The target is a polyketide cyclase from Branchiibius.

Target sequence: MVTTERTFRVNVPVERARAYLRDFANAIDWDPGTVSCVQQDDGPIAQGTKWDNVSEVFGRKTDLTYELTRDDPQRIIFKGTNKTATSIDDITLTEIGDGALDLRYRSEVTFNGIAKVASPFLKVAFTKIAAEMERDMPGIIEQKA

Starting binder: HRRFFRRLSRRGRRRYRRLLRRLRPFMMRMIKRWIRRELRKFDDEESEELEESLINFAESLDDEDLAELFESIFQ

In silico complex, binder last:
């Protein structure tokens, strides 16, 4: 299992940040690893909503199906799966007053089979991506939410 | 090593970076050998593509990130 976790300040109300973040199609804006992310159906976003995701790591594109598995006012969880990997994106939004929040982003990736050989390499890659997200997500959310 | 690096003086940080540069060929050799060893039992086109991708990724890392990768593999 490869994990990263970052906590950073975002200067928008929790409700606005949640509305933006719970739509995983918006990951193309803030996740450097996402190539495309398209909702499978045309319905309103709810727990159980799914996206067809294409991600890129190590110069390689990988398809995943993501599902919104938790859709709470202060916690959003996406679970991505394919034959070789399971990805959990676990977001906590904590109100800190004055229209601001602390955002905790935890990523957990588990590989199976031959892909397990990539785990130490993924740790380095995801540490760099997490640092980029910590740097850039506040401004992106503040602009687009 | 990143924690150790943060506590060094500017001169100490420069010496550490030079050491990592000298060690880079060794670290890359060990990482490549490890990748080939772990993937050997699969011996198919998929394992060859994964080997190439992981080697290329490691080669793209700066010396400090490569040292982190090396430490993660060999502890």
């Amino acid at each position: 299992m490869v994990t990263t976790e970052r906590t950073f300040r975002v200067n928008v109300p929790v409700e606005r940040a949640r509305a933006y973040l719970r739509d995983f199609a918006n990951a193309i804006d803030w996740d450097p690893g996402t190539v495309s992310c398209v909702q499978q159906d045309d319905g309103p976003i709810a727990q159980g909503t799914k996206w067809d995701n294409v991600s890129e790591v190590f110069g390689r594109k990988t398809d995943l199906t993501y599902e919104l598995t938790r859709d709470d006012p202060q916690r959003i969880i996406f679970k991505g799966t394919n034959k070789t990997a399971t990805s959990i994106d676990d977001i906590t939004l904590t109100e800190i007053g004055d229209g601001a929040l602390d955002l905790r982003y935890r990523s957990e990736v588990t590989f199976n089979g031959i892909a397990k050989v990539a785990s130490p390499f993924l740790k380095v890659a995801f540490t760099k991506i997490a640092a980029e997200m910590e740097r850039d997500m506040p401004g992106i959310i503040e602009q687009k939410a | 090593h990143r924690r150790f690096f943060r506590r060094l003086s500017r001169r100490g940080r420069r010496r550490y970076r030079r050491l990592l540069r000298r060690l880079r060929p060794f670290m890359m050799r060990m990482i490549k050998r490890w990748i080939r060893r772990e993937l050997r039992k699969f011996d198919d086109e998929e394992s060859e593509e994964l080997e190439e991708s992981l080697i290329n990724f490691a080669e793209s890392l700066d010396d400090e990130d490569l040292a982190e990768l090396f430490e993660s593999i060999f502890q």

All structures and changes in binding described here are computed predictions, and none has been checked by experiment.

The first trial makes two replacements in the binder's second helix, L50M and L54M, and the result is a large predicted loss. L50 rests on target I114, while L54 sits among target F58, V117, A118 and F121. Flexible methionines may fill these spaces less snugly, but the variant cannot be placed reliably, so the cause is uncertain.

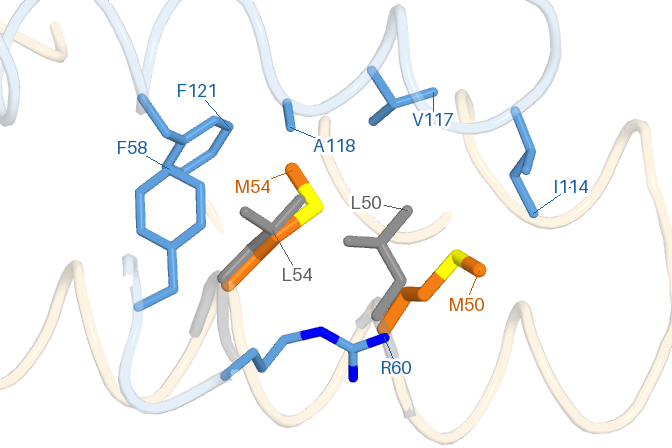
L50M and L54M, laid onto the earlier pose near target F58, I114 and F121, with old side chains gray, new ones orange and target residues blue. Here and below, any dashes link polar atoms that lie close in one sampled model; a bond that most other predictions lack is treated as absent in the text.

With F57I and L69W, the binder is far less likely to bind, by the model. F57 in the second helix and L69 in the third both contact target F121 and V124. Losing one ring and adding a bulkier one could upset this shared packing, though no dependable pose emerges to show it.

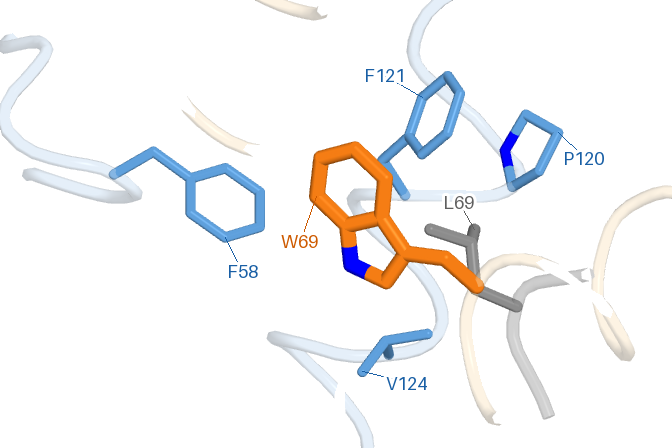
L69W beside target F58, P120, F121 and V124.

F42L with L54F is predicted to weaken binding. Position 42, in the first helix, still meets target I114. The ring at 54 keeps target F58, A118 and F121 but misses V117, and binder L39 loses target I114. Although binder L61 gains target K128, the larger ring may be disturbing its neighbors.

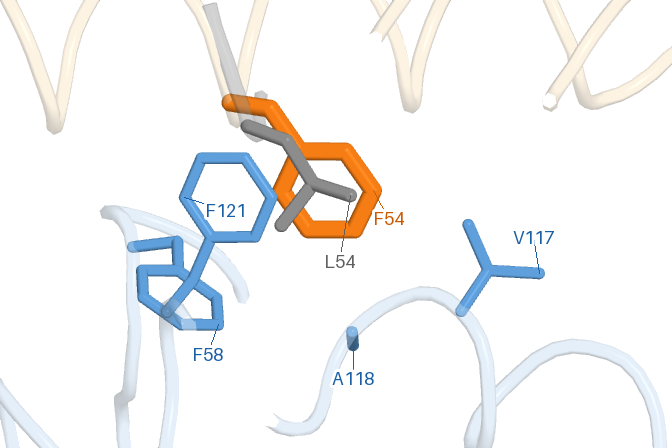
L54F among target F58, V117, A118 and F121.

F42P and L69Y bring a large predicted loss. The complex is too uncertain to interpret. Proline could disrupt the helix that meets target I114, and tyrosine could crowd the space leucine fills against target P120, F121 and V124.

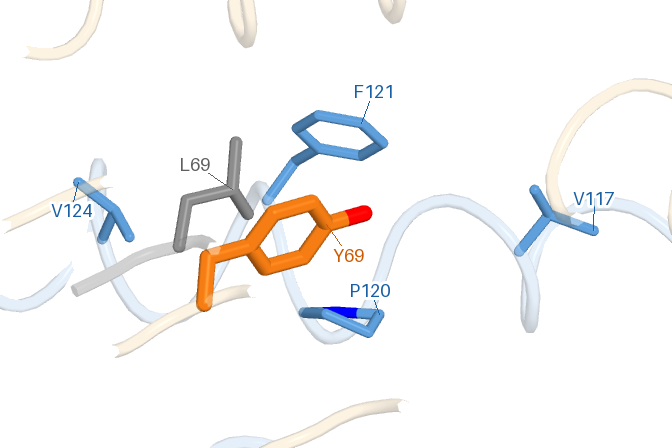
L69Y near target V117, P120, F121 and V124.

W34Y with F57Y gives a predicted gain. In the first helix, the smaller Y34 keeps target F121 and gives up V117. Y57 loses target V124 but retains F58, F121 and A125, and it forms a hydrogen bond to the A125 backbone. Adding a hydroxyl while preserving the ring plausibly explains the gain, though the replacements are not tested separately. Both enter the working design.

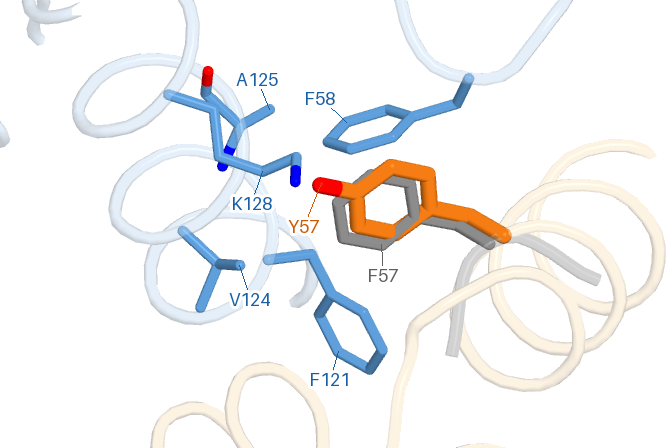
F57Y with target F58, F121, V124, A125 and K128.

The next trial, L39V with L54I, is predicted to weaken binding sharply. Shortening position 39 in the first helix leaves it only grazing target I114 and V117. I54 keeps leucine's partners, and binder F42 and S47 pick up target G113 and I114, respectively. The shorter reach at 39 may be responsible, as may branching close to the backbone, which helices accommodate poorly.

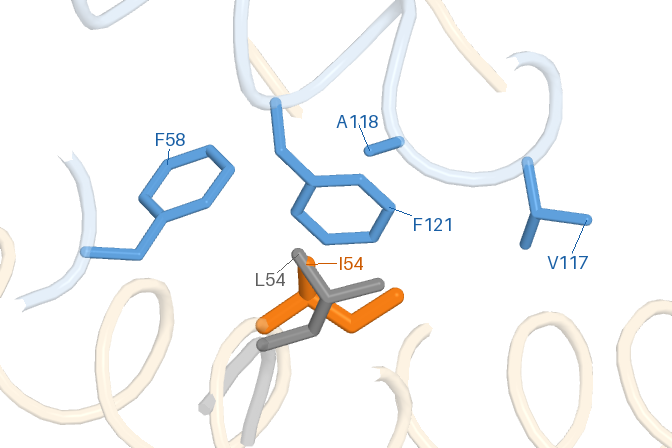
L54I among target F58, V117, A118 and F121.

L39F and S72W make the binder much less likely to bind, by the model. It adopts a different pose, with F39 on target F58 instead of I114 and V117. Position 72 in the third helix, formerly just brushing target P120, now lies against target R60, I114, A118, F121 and L122 and hydrogen-bonds to R60 through backbone. Extensive contact by one residue need not improve the whole interface.

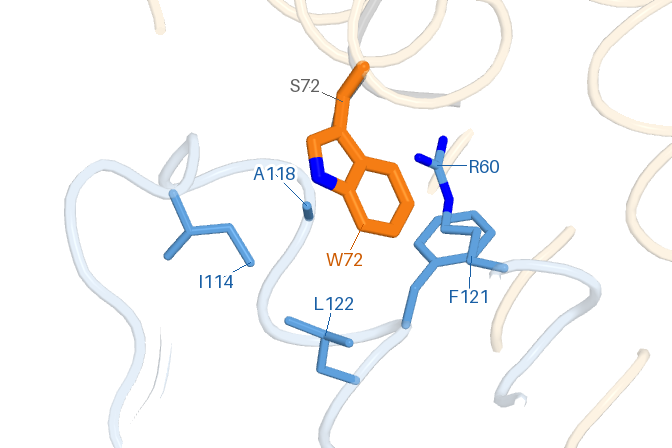
S72W near target R60, I114, A118, F121 and L122, with the old binder laid onto the new pose.

S53I with S72L is predicted to strengthen binding. I53, in the second helix, adds target F58 to serine's contact with R60, and L72 settles against target P120 and K123. Arginine and lysine have hydrocarbon stems, so nonpolar side chains can suit them. Binder E49 also forms a salt bridge with target R60, L54 regains target V117, and D65 packs against target K128. The gain probably reflects broader coverage, and both replacements join the working design.

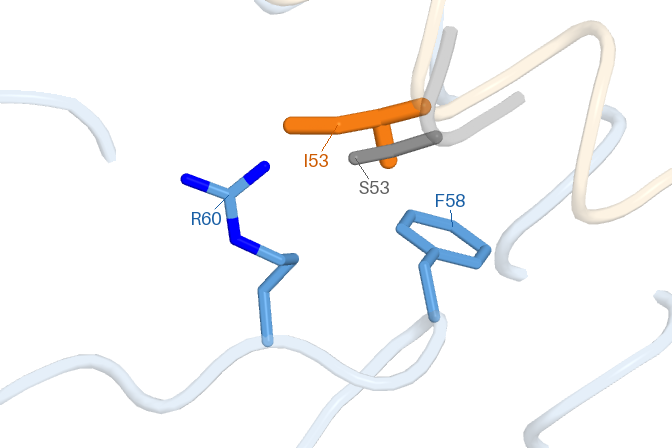
S53I beside target F58 and R60.

For Y34W with I53E, the outcome is a large predicted loss. The pose changes: position 34, previously making only glancing contacts, lies on target F58 and F121, while E53 holds neither F58 nor R60. Since the starting binder accommodates W34, the likelier cause is a charge replacing nonpolar packing at 53, even with an arginine nearby.

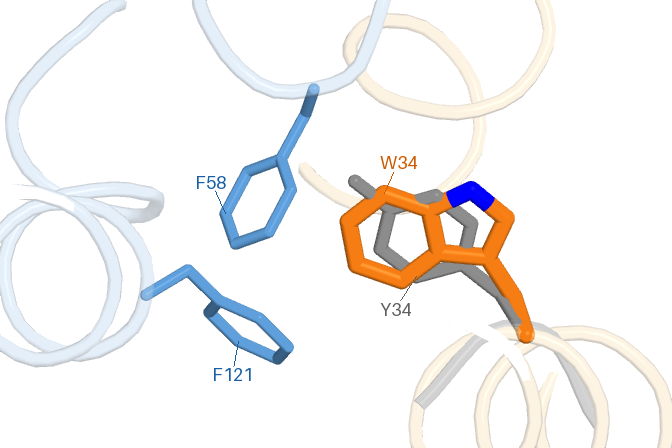
Y34W near target F58 and F121, with the old binder laid onto the new pose.

L20V and F42Y leave predicted binding about the same. Position 20, in the first helix, has no lasting contact with the target, and tyrosine lies on target I114 as phenylalanine does. The working design keeps F42.

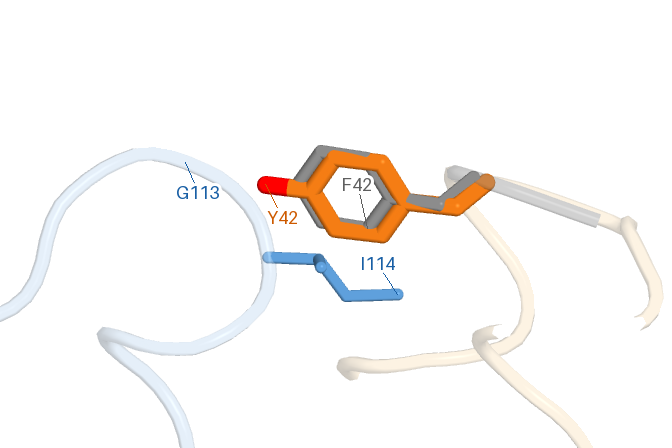
F42Y beside target G113 and I114.

E38D with L39V gives a predicted loss. Both shortened side chains of the first helix still meet target V117, but V39 no longer reaches I114. Binder L54 also loses target V117, while Y34 gains target F121. This second setback with V39 suggests that leucine's length matters, although valine is never tried alone.

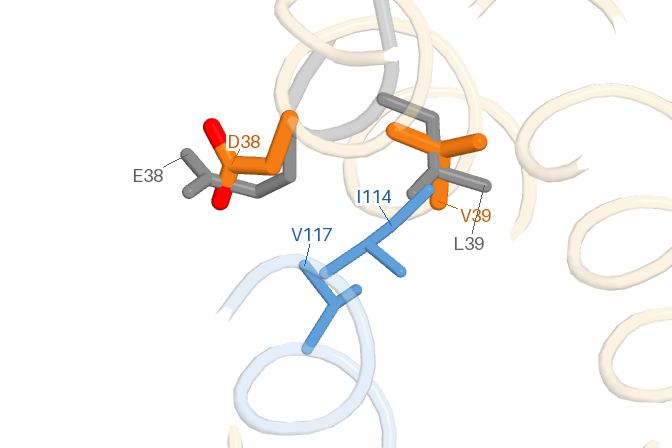
E38D and L39V against target I114 and V117.

R6N with F42Y makes no clear difference to predicted binding. Position 6 lies in a binder loop with no stable target contact, and the ring at 42 again covers target I114.

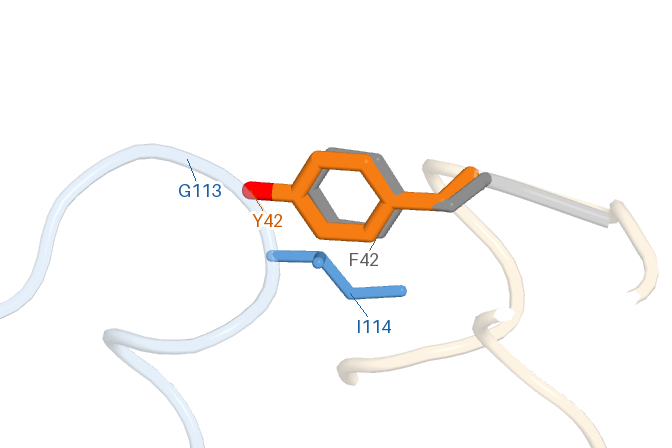
F42Y near target G113 and I114.

Pairing R13Q with F42Y is likewise neutral in the model. Neither arginine nor glutamine at 13, in the first helix, engages the target. Y42 preserves the contact with target I114, with no evident benefit from its hydroxyl.

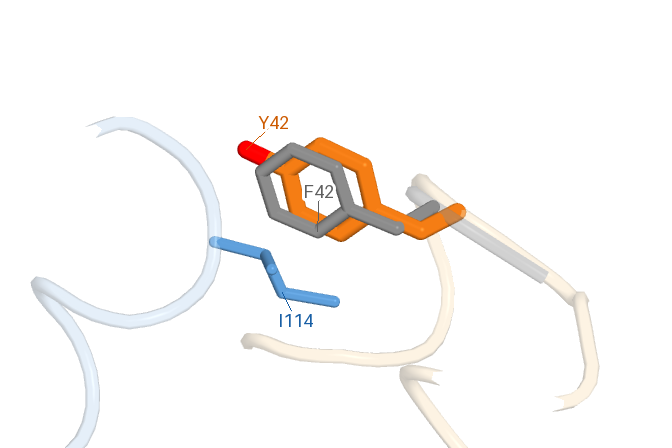
F42Y next to target I114.

With R6N and L19I, the binder is about as likely to bind as before, by the model. Neither this loop position nor this first-helix position holds onto the target, so little changes at the interface.

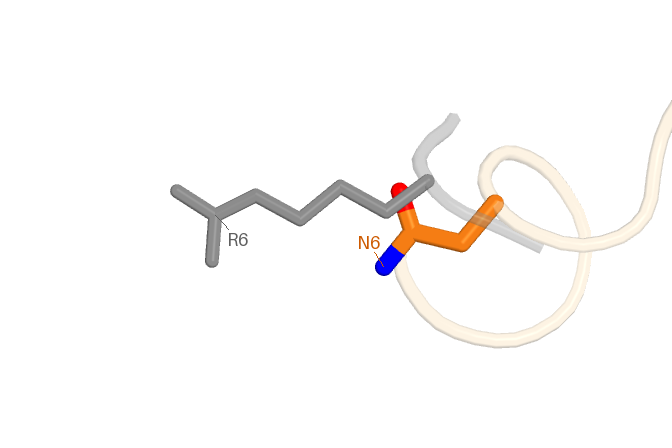
R6N, with no target residue close enough to draw.

H1G and E46A produce no appreciable predicted change. The binder's first residue makes no persistent contact, and position 46 in the second helix only skims target I114, whether charged or nonpolar.

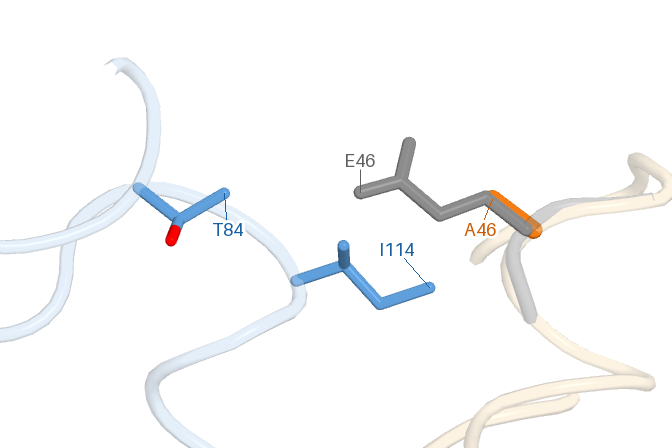
E46A near target T84 and I114.

Y34A with E38A leaves predicted binding essentially level. A34 gives up tyrosine's faint contacts with target V117, P120 and F121, while A38 still meets V117. Neither the ring nor the charge appears necessary, which also points to Y57 as the likelier source of the earlier gain.

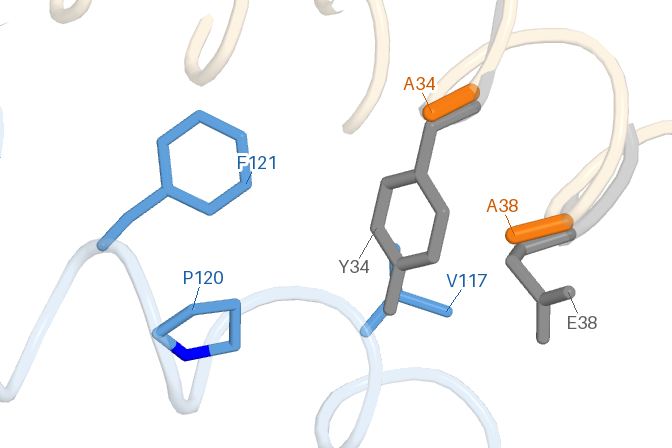
Y34A and E38A beside target V117, P120 and F121.

F42H and E46D are also neutral by prediction. Histidine maintains the contact with target I114, and the shorter D46 loses only a marginal touch on that residue. Position 42 seems to tolerate a fairly polar ring.

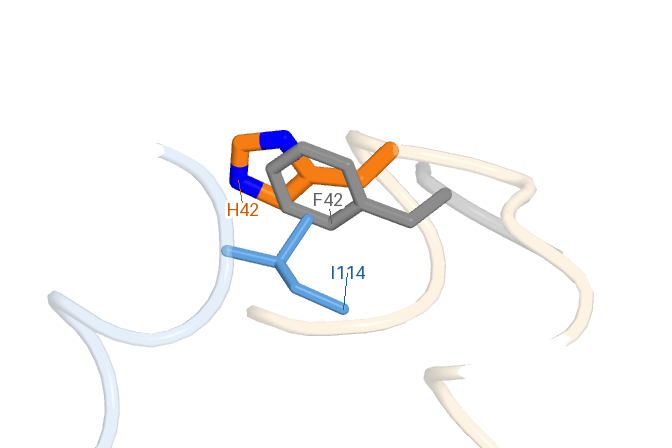
F42H against target I114.

F42Y with D62S has little effect on predicted binding. Y42 again rests on target I114. Position 62, in the loop between the binder's second and third helices, has no regular partner on the target with or without its charge.

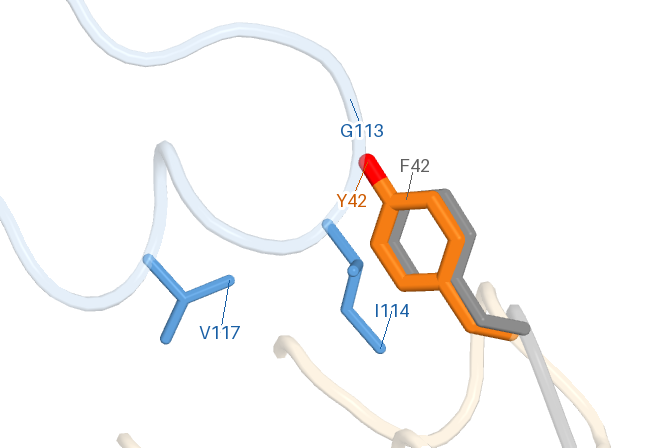
F42Y with target G113, I114 and V117.

L54Y and A58R, both in the binder's second helix, cause a large predicted loss. Y54 retains target F58, A118 and F121 but misses V117, and binder R58 loses alanine's light touch on target F121. The salt bridge from binder E49, the hydrogen bond from Y57 and the contact of I73 with target F121 all disappear. Added bulk may be shifting the helix, but either replacement could be responsible.

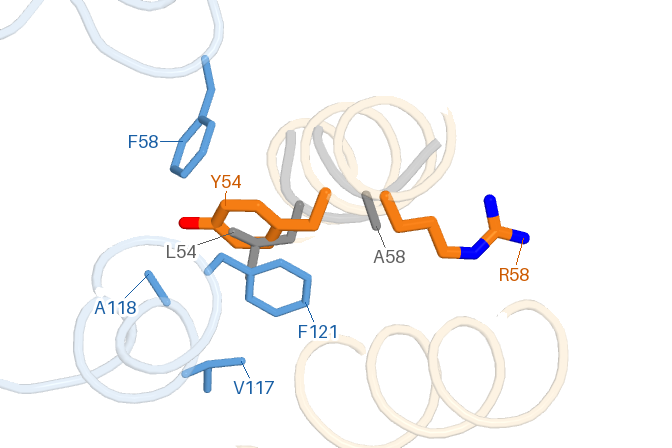
L54Y and A58R near target F58, V117, A118 and F121.

The best design overall carries W34Y, S53I, F57Y and S72L. It has a confidently modelled interface and is more likely to bind than the starting binder, by the model.

Final binder: HRRFFRRLSRRGRRRYRRLLRRLRPFMMRMIKRYIRRELRKFDDEESEELEEILINYAESLDDEDLAELFELIFQ

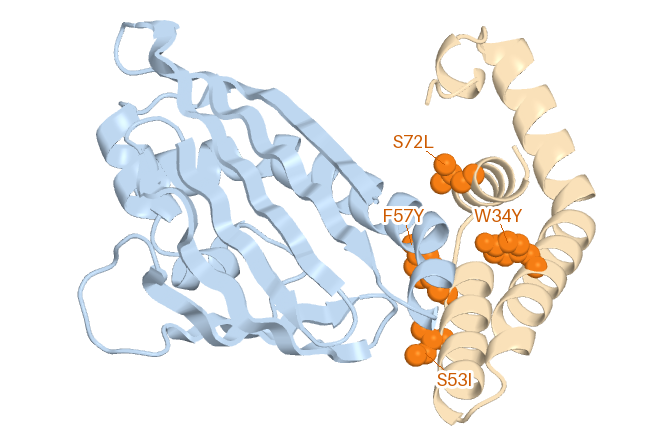
The final complex, with the target pale blue, the binder pale orange and side chains that differ from the start as orange spheres.

The predictions favor a binder that covers the target's helical stretch from I114 to K128, along with nearby F58, with closely fitted nonpolar side chains. Target F121 is central, surrounded by binder I31, I35, L54, Y57, L69 and I73. Leucine is preferred at binder positions 39, 54 and 69, and probably 50: every variant altering them fares worse, though always with a second replacement present.

Around this core, the model favors tyrosine at binder 57, reaching the backbone of target A125, and medium-sized aliphatic residues at 53 and 72, covering target F58 and R60 on one side and P120 and K123 on the other. Binder E49 and D65 supply salt bridges to target R60 and K128. Position 42 accepts phenylalanine, tyrosine or histidine, and positions 34, 38 and 46 tolerate alanine. The changes to avoid, on these paired trials, are large rings at 39, 54, 69 or 72, shortening at 39, an acid at 53 and proline at 42. Replacements away from the interface offer no predicted gain.